Design review of a nanobody against Leptolinea thioredoxin

The surface this nanobody covers on Leptolinea thioredoxin is a largely nonpolar patch made of the end of a helix, the loop that follows it and the edge of a nearby strand. All structures and outcomes here are computed, and none has been checked by experiment.

Target sequence: MSNVQFLQSADYAKKVEKSTRPVILDFGAEWCSPCKRLSPILENLAAEWTGKVDVFSVDADSSSDLVMRYGVMSLPTLVLIKSGKEVTRVVGLQNKEKLIAHFTPHL

Starting nanobody: EVQLVESGGGLVQPGGSLRLSCAASGGTISNSLVGWFRQAPGKEREFVAAINTKRGSTAYADSVKGRFTISADNSKNTAYLQMNSLKPEDTAVYYCAKRSLRAGADWGQGTLVTVSS

This is the structural model for those sequences.
């Protein structure tokens, strides 16, 4: 069972904008090799953060509205959102320890 | 790779206006996502505004909505950021970026904007 599900555009308002928990959006694409390497790392983090942080994948090729909304210029990009507003982001492939260090102060 | 050169930065008083330019060469900004980012001393680089140069749609960070306007002129291969009602909090190096076909983006070298009395 995946702890990181794809975000459907129709669910953005409910699952992200109006969410009462922190949300991480993982912007990626099927052609993006570093995105594929990030995926298992993010699955582990999402599992550790069950009930505390919601983590979704966003396909940058099919979700151009979200790419635009957050100004995602490169892949992968992880965006942390609280109360519908971006708090911080991580650009590029990072290991689990760096992701924890970066995001934990903002959770 | 597209080369991006920002210009138009400078010193301005609070409440003033500046227009930044991002001139592209070695490729086109047509049919692309072009954005402005800024980085103040001691802070992370943050998103400011983006434009889809094909459709003309735009997006803005909450902190600049209503004050900043992004635009593009495909015939001049240039994107612009009109900054009105400037505040000291807008002081930063402003970077232009274009989404790359690779995982990374093409970035300019930046232009300094200082808002101070």
């Amino acid at each position: 069972m995946s702890n990181v599900q794809f975000l459907q555009s129709a669910d953005y308002a409910k699952k992200v904008e109006k969410s009462t928990r922190p949300v991480i959006l993982d912007f990626g694409a099927e052609w993006c090799s570093p995105c594929k390497r990030l995926s298992p790392i993010l699955e582990n983090l999402a599992a550790e953060w069950t009930g505390k942080v919601d983590v979704f994948s966003v396909d940058a090729d099919s979700s151009s509205d979200l790419v635009m909304r957050y100004g995602v210029m490169s892949l992968p990009t992880l965006v942390l959102i609280k109360s519908g507003k971006e708090v911080t982001r991580v650009v590029g492939l990072q290991n689990k320890e760096k992701l924890i260090a970066h995001f934990t102060p903002h959770l | 790779e597209v080369q991006l050169v920002e210009s138009g930065g400078g010193l301005v008083q609070p409440g003033g206006s500046l227009r930044l330019s991002c001139a592209a060469s070695g490729g086109t900004i047509s049919n692309s996502l072009v954005g402005w980012f800024r980085q103040a001393p001691g802070k992370e680089r943050e998103f400011v505004a983006a434009i889809n140069t094909k459709r003309g749609s735009t997006a803005y960070a909450d902190s600049v909505k209503g004050r900043f306007t992004i635009s593009a002129d495909n015939s001049k291969n240039t994107a612009y950021l009109q900054m009105n009602s400037l505040k000291p909090e807008d002081t930063a190096v402003y970077y232009c970026a274009k989404r790359s076909l690779r995982a990374g983006a093409d970035w300019g070298q930046g232009t300094l904007v200082t808002v101070s009395s």

Residues are numbered sequentially along each chain, not by an antibody scheme. At the start, the binder's L33 (CDR1) lies across target M68 and M73, while its N52 and A59 (CDR2) rest on target M68. From the framework, F37 meets target M73, F47 covers target Y70 and G71, and E44 hydrogen-bonds to target T88. In CDR3, R99 and A105 contact target M73, R99 forms a salt bridge with target D61, and A103 makes a backbone hydrogen bond with target L75. Each round mutates the parent, meaning the best design so far, and is compared with it.

Round 1. L33G in CDR1, with R99N and G104Y in CDR3, is predicted to diminish binding sharply. The variant has no reliable pose. Glycine removes the side chain that covered target M68 and M73, asparagine cannot form the salt bridge to target D61, and tyrosine adds bulk beside target M73 and S74. Any of these could be responsible, and none is kept.

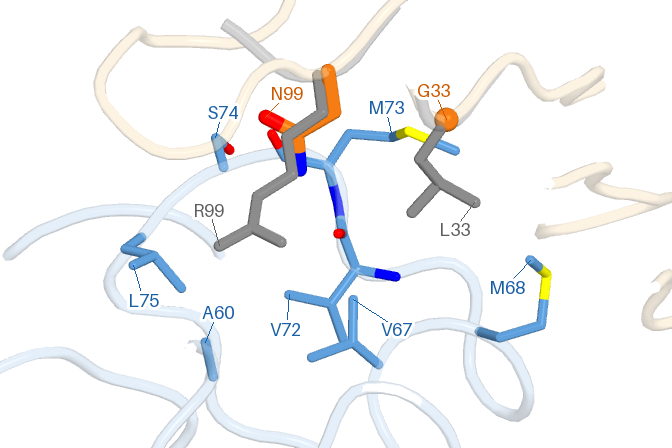
R99N and L33G, laid onto the parent's pose near target M68 and M73, with old side chains gray, new ones orange and target residues blue. Each close-up shows one of several predicted models, with close polar atoms joined by dashes; the description keeps to bonds found in a majority of the models.

Round 2. With L33F, S57I (CDR2) and S100G (CDR3), predicted affinity falls. Binder F33 adds target V67 and G71 to the leucine's contacts, and I57 settles against target M68, while G100 loses the serine's faint contact with target M73. The added packing does not explain the decline, and the parent stays.

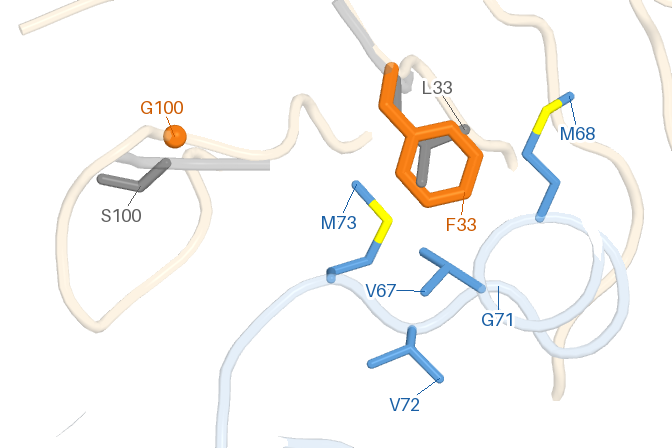
L33F and S100G, shown with target V67, M68, G71 and M73.

Round 3. L33Y, N52D and S100E together are expected to hurt badly. No dependable pose emerges. The mutations put a large polar ring and new negative charges near target M68 and M73, which may suit that nonpolar surface poorly, but their effects cannot be separated. All are discarded.

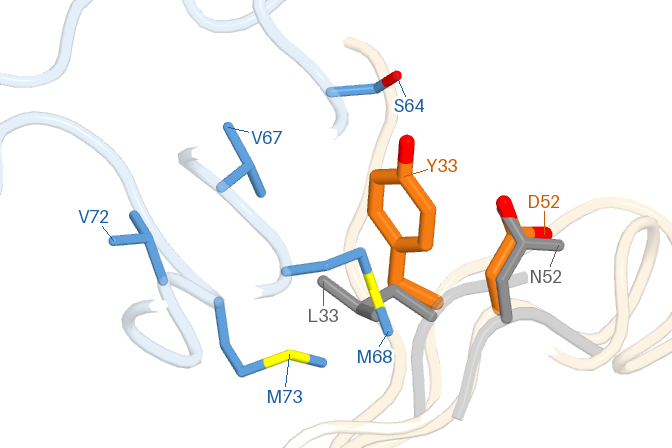
L33Y and N52D near target V67, M68 and M73.

Round 4. R55K in CDR2 and R102G in CDR3 are predicted to boost binding greatly. Binder position 55 has no lasting contact with either side chain, and position 102 only grazes target W31 before and after, so the contacts leave the gain unexplained. Glycine may let CDR3 bend more comfortably, though neither mutation is tried alone. Both enter the parent.

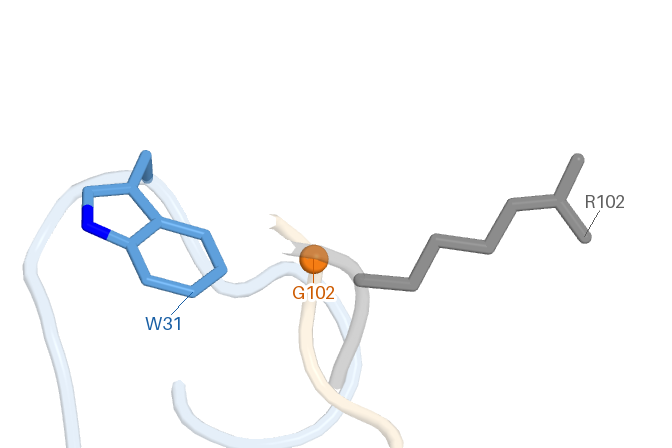
R102G beside target W31.

Round 5. L101W, in CDR3, brings a steep fall in predicted affinity. The leucine only brushes target W31, and the tryptophan makes no consistent contact at all. So small a lost contact hardly accounts for the result; perhaps the loop cannot accommodate the large ring. The leucine is retained.

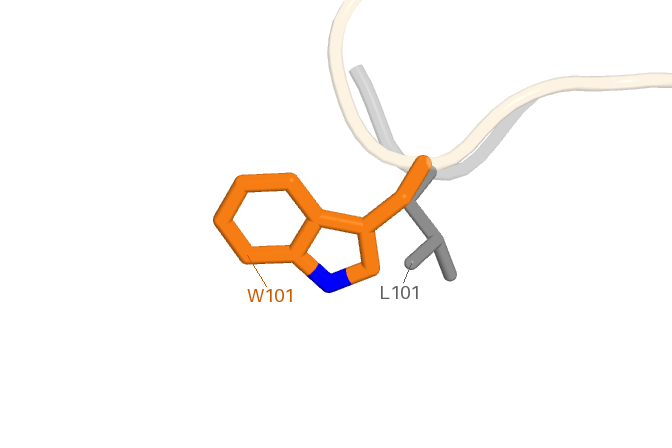
L101W, with no target residue near enough to be drawn.

Round 6. A59D is predicted to diminish binding severely. The CDR2 alanine sits against target M68, and with aspartate the complex cannot be modelled with confidence. The likely cause is the cost of stripping water from a charged group to press it against methionine. Alanine stays.

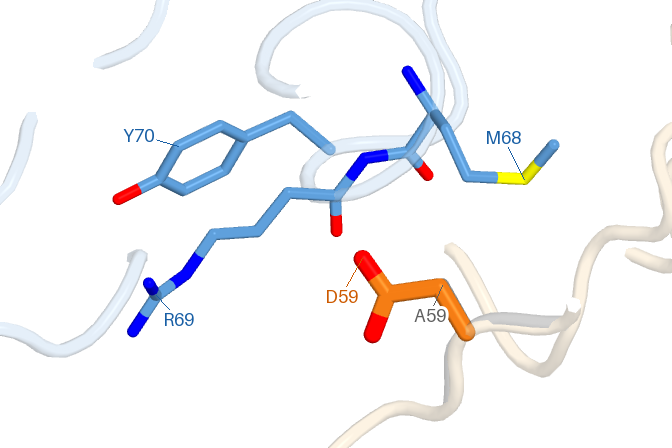
A59D, laid onto the parent's pose, with target M68, R69 and Y70.

Round 7. A103H in CDR3 is expected to hurt. The alanine touches target L75 and shares a backbone hydrogen bond with it, whereas histidine merely skims target W31. Binder R99 picks up target A60 and L33 trades target M73 for V67, while the framework loses its contacts with target T88 and Y70. The larger side chain appears to unseat the loop, with effects across the interface, and it is not adopted.

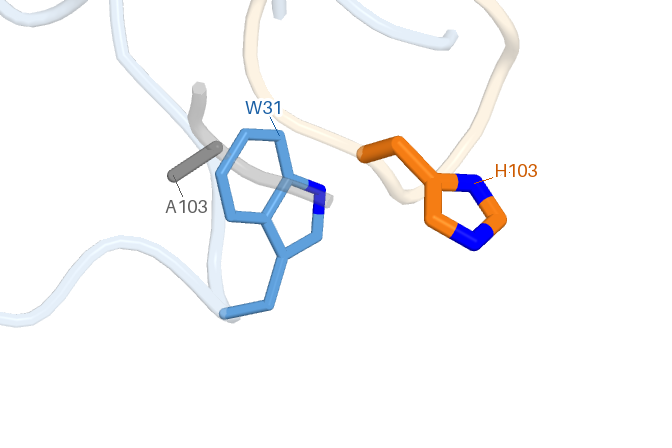
A103H near target W31, with the parent laid onto the new pose.

Round 8. R99K, S100A and G104E, all in CDR3, send predicted affinity down sharply. Binder K99 forms a salt bridge with target D61, which R99 no longer makes in this parent, but leaves target M73. A100 has no stable contact, and E104 leans on target W31. The pose shifts, separating binder L33 from target M73, E44 from target T88 and F47 from target Y70. The salt bridge apparently cannot compensate, and the parent is unchanged.

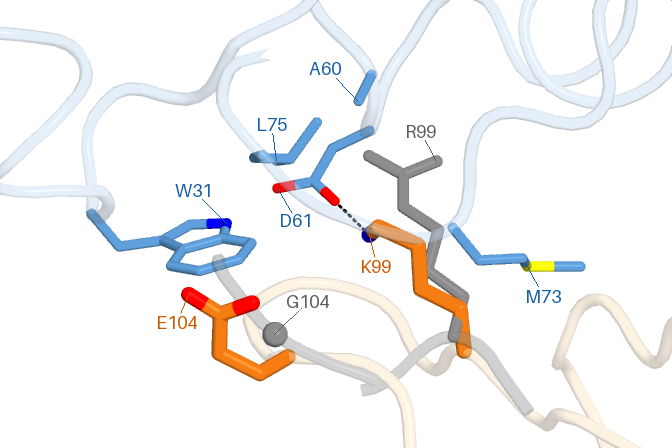
R99K and G104E with target W31, D61 and M73, the parent laid onto the new pose.

Round 9. G35D (CDR1), S57K and R99F are predicted to diminish binding heavily. The model finds no convincing pose. In the parent, binder G35 and R99 border target M73, and S57 is just within reach of target M68. An aspartate crowded against M73 is a plausible problem, but the blame cannot be assigned, and the set is dropped.

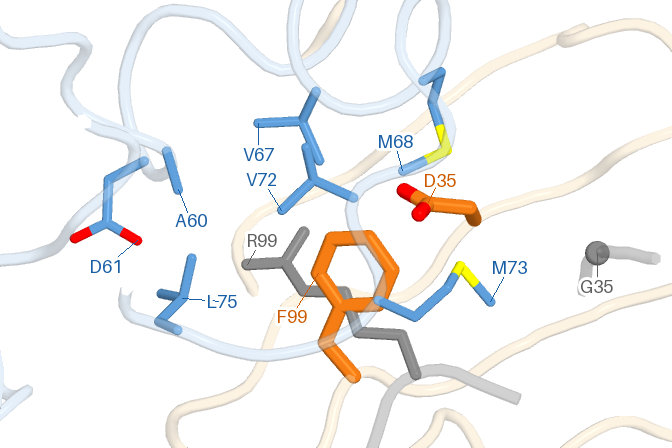
R99F and G35D among target D61, M68, V72 and M73.

Round 10. L33M is predicted to boost binding. Methionine keeps the leucine's contacts with target M68 and M73 and extends to target V67 and G71. Binder F33 reached the same residues in round 2 without a gain, although other mutations accompanied it. The advantage may therefore lie in a flexible, unbranched chain that molds to the surface as well as spanning it. M33 is carried forward.

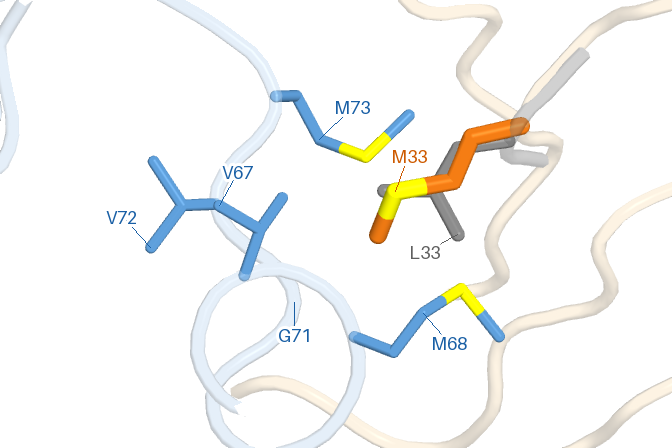
L33M with target V67, M68, G71 and M73.

Round 11. S57N leaves predicted affinity essentially level. Serine and asparagine both make only glancing contact with target M68, suggesting that this CDR2 position is peripheral enough to accept either small polar residue. The parent keeps serine.

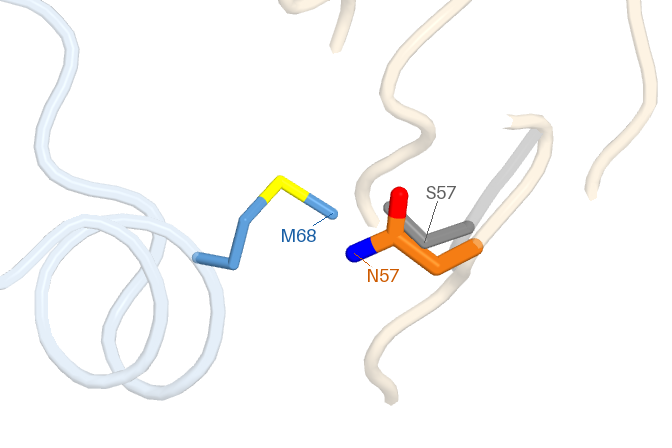
S57N next to target M68.

Round 12. With I29L (CDR1), N52D and R99Q, predicted affinity rises. Binder position 29 remains off the interface, and D52 touches target M68 more lightly than asparagine did. Q99 keeps the contact with target M73 and adds a hydrogen bond to the backbone of target V72. CDR3 also changes register: S100 makes a backbone hydrogen bond with target M73, and L101 takes over from A103 in pairing with the backbone of target L75, while lying against target W31, S74 and L75. Binder M33 gives up target V67, and A50 leaves target M68. Glutamine is the likeliest source of the closer fit, but it is not tested alone. All three mutations join the parent.

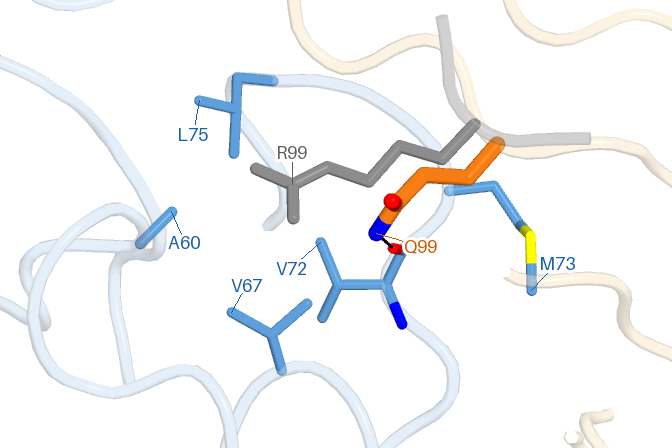
R99Q with target V72, M73 and L75.

Round 13. M33I and Q99R are expected to hurt considerably. The shorter, branched I33 holds target M68 and M73 but misses G71. Binder R99 stays on target M73 without the bond to target V72, and the backbone bonds of S100 and L101 to target M73 and L75 disappear. This supports a role for glutamine in organizing CDR3, though isoleucine may share the responsibility. Neither is kept.

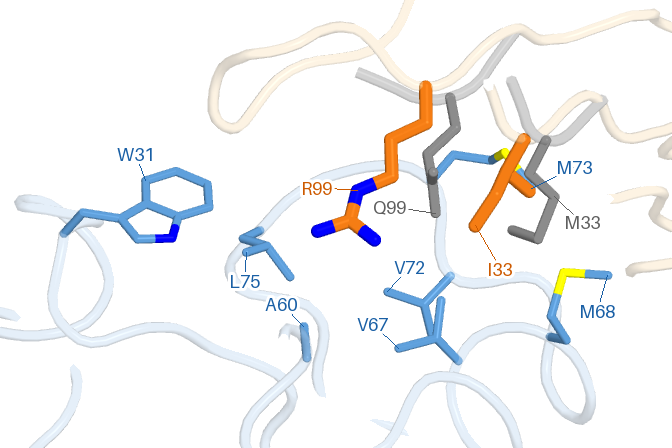
M33I and Q99R with target M68, V72, M73 and L75.

Round 14. K98I, S100T and G102R in CDR3 produce a large drop in predicted affinity. Binder position 98 stays at the fringe of target M73, and R102 now rests on target W31. T100 loses the backbone bond to target M73, and A97 loses contact with that methionine too. Threonine's branch or the loss of glycine's flexibility could be distorting the loop. The parent stands.

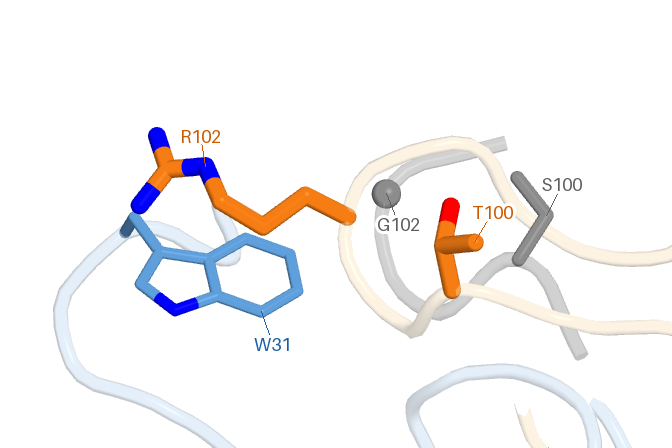
S100T and G102R near target W31, with the parent laid onto the new pose.

Round 15. Q99W is predicted to diminish binding greatly. Like glutamine, tryptophan bonds to the backbone of target V72 and contacts target M73. Around it, however, binder M33 loses target G71 and M73, and E44 loses target T88. New contacts from binder K55 to target S64 and from L101 to target V67 and V72 do not make up the difference. The ring seems to preserve the local bond while displacing its neighbors, so glutamine remains.

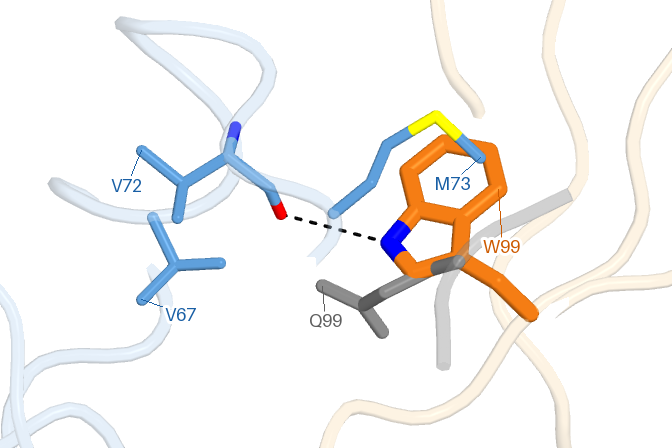
Q99W with target V67, V72 and M73.

Round 16. S100W is expected to hurt severely. Serine's backbone bond with target M73 gives way to ring packing on that residue and a hydrogen bond to the backbone of target V72. The binder shifts, with M33 sliding from target G71 and M73 toward S64 and V67, and E44 parting from target T88. There is probably too little room for tryptophan in the parent's pose, and serine is retained.

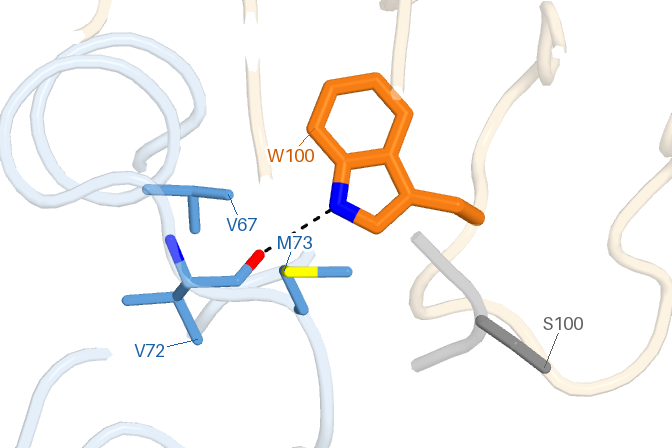
S100W with target V67, V72 and M73.

Round 17. Under M33I and L101N, predicted affinity falls a long way. Binder I33 again stops short of target G71. N101 only brushes target W31, giving up the leucine's packing and its backbone bond with target L75. Binder A103 resumes that bond, but S100 loses its own with target M73. A polar side chain plausibly anchors the loop less well here, although its effect is not isolated. Both mutations are set aside.

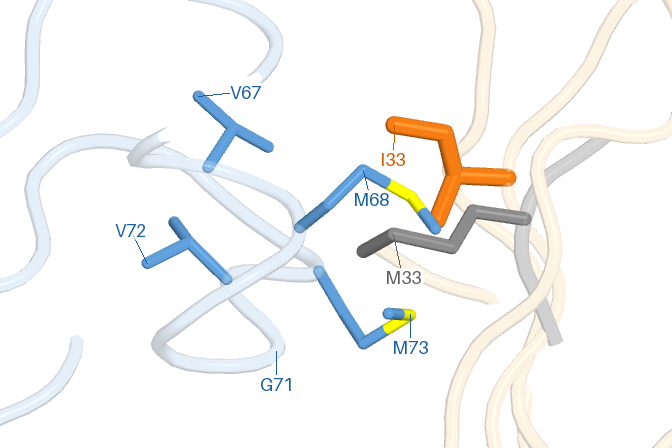
M33I with target M68, G71 and M73.

Round 18. M33L, D52N and L101N are predicted to diminish binding strongly. Binder L33 does not reach target G71, and position 52 stays marginal to target M68. With N101, the backbone bond to target L75 again passes to A103, and S100 comes away from target M73. The repeat points toward L101N, but both rounds also remove M33, whose reversion to leucine should itself cost something. The parent is kept.

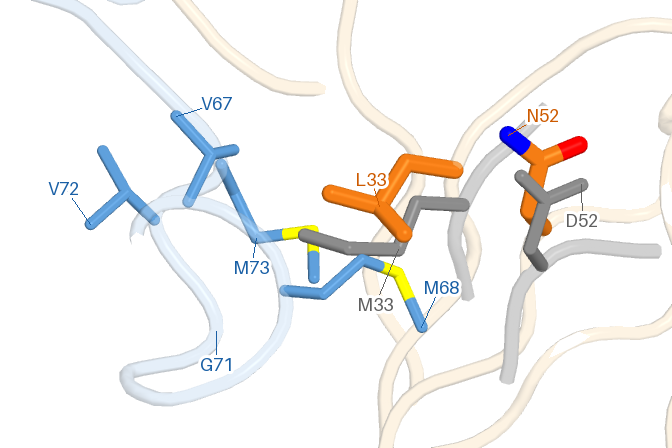
M33L and D52N with target M68, G71 and M73.

The best design overall is the one from round 12, carrying I29L, L33M, N52D, R55K, R99Q and R102G. Its interface is modelled with confidence, and it is predicted to bind far better than the starting nanobody.

Final nanobody: EVQLVESGGGLVQPGGSLRLSCAASGGTLSNSMVGWFRQAPGKEREFVAAIDTKKGSTAYADSVKGRFTISADNSKNTAYLQMNSLKPEDTAVYYCAKQSLGAGADWGQGTLVTVSS

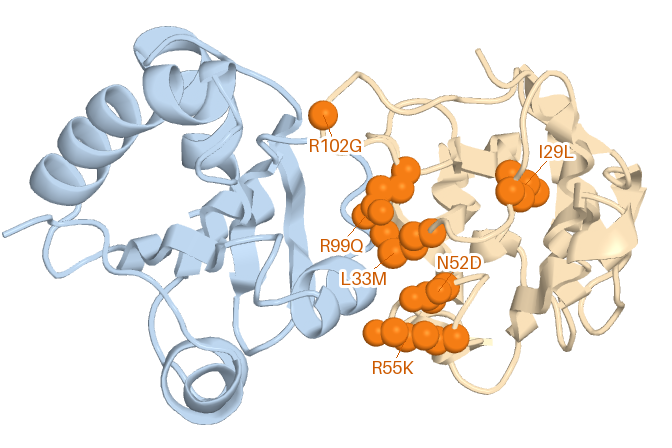
The whole final complex, with the target pale blue, the binder pale orange and side chains that differ from the start as orange spheres.

The predictions favor close nonpolar packing around target M68 and M73, combined with hydrogen bonds to the backbone of the target loop from V72 to L75. On the binder, a flexible methionine at 33 spans both target methionines, a small uncharged alanine at 59 suits target M68, and F37, A97 and A105 surround target M73. The framework also contributes through F47 on target Y70 and G71 and E44 on target T88. In CDR3, the favored arrangement is a neutral hydrogen-bonding glutamine at 99, a small serine at 100, a leucine at 101 against target W31, S74 and L75, and glycine at 102, although the benefits of Q99 and G102 appear only alongside other mutations.

The predictions argue against aspartate at binder position 59, tryptophan at 99, 100 or 101, and histidine at 103. They also disfavor new contacts, even a salt bridge to target D61, that come at the price of pulling binder residue 33 off target M73 and the framework off target T88.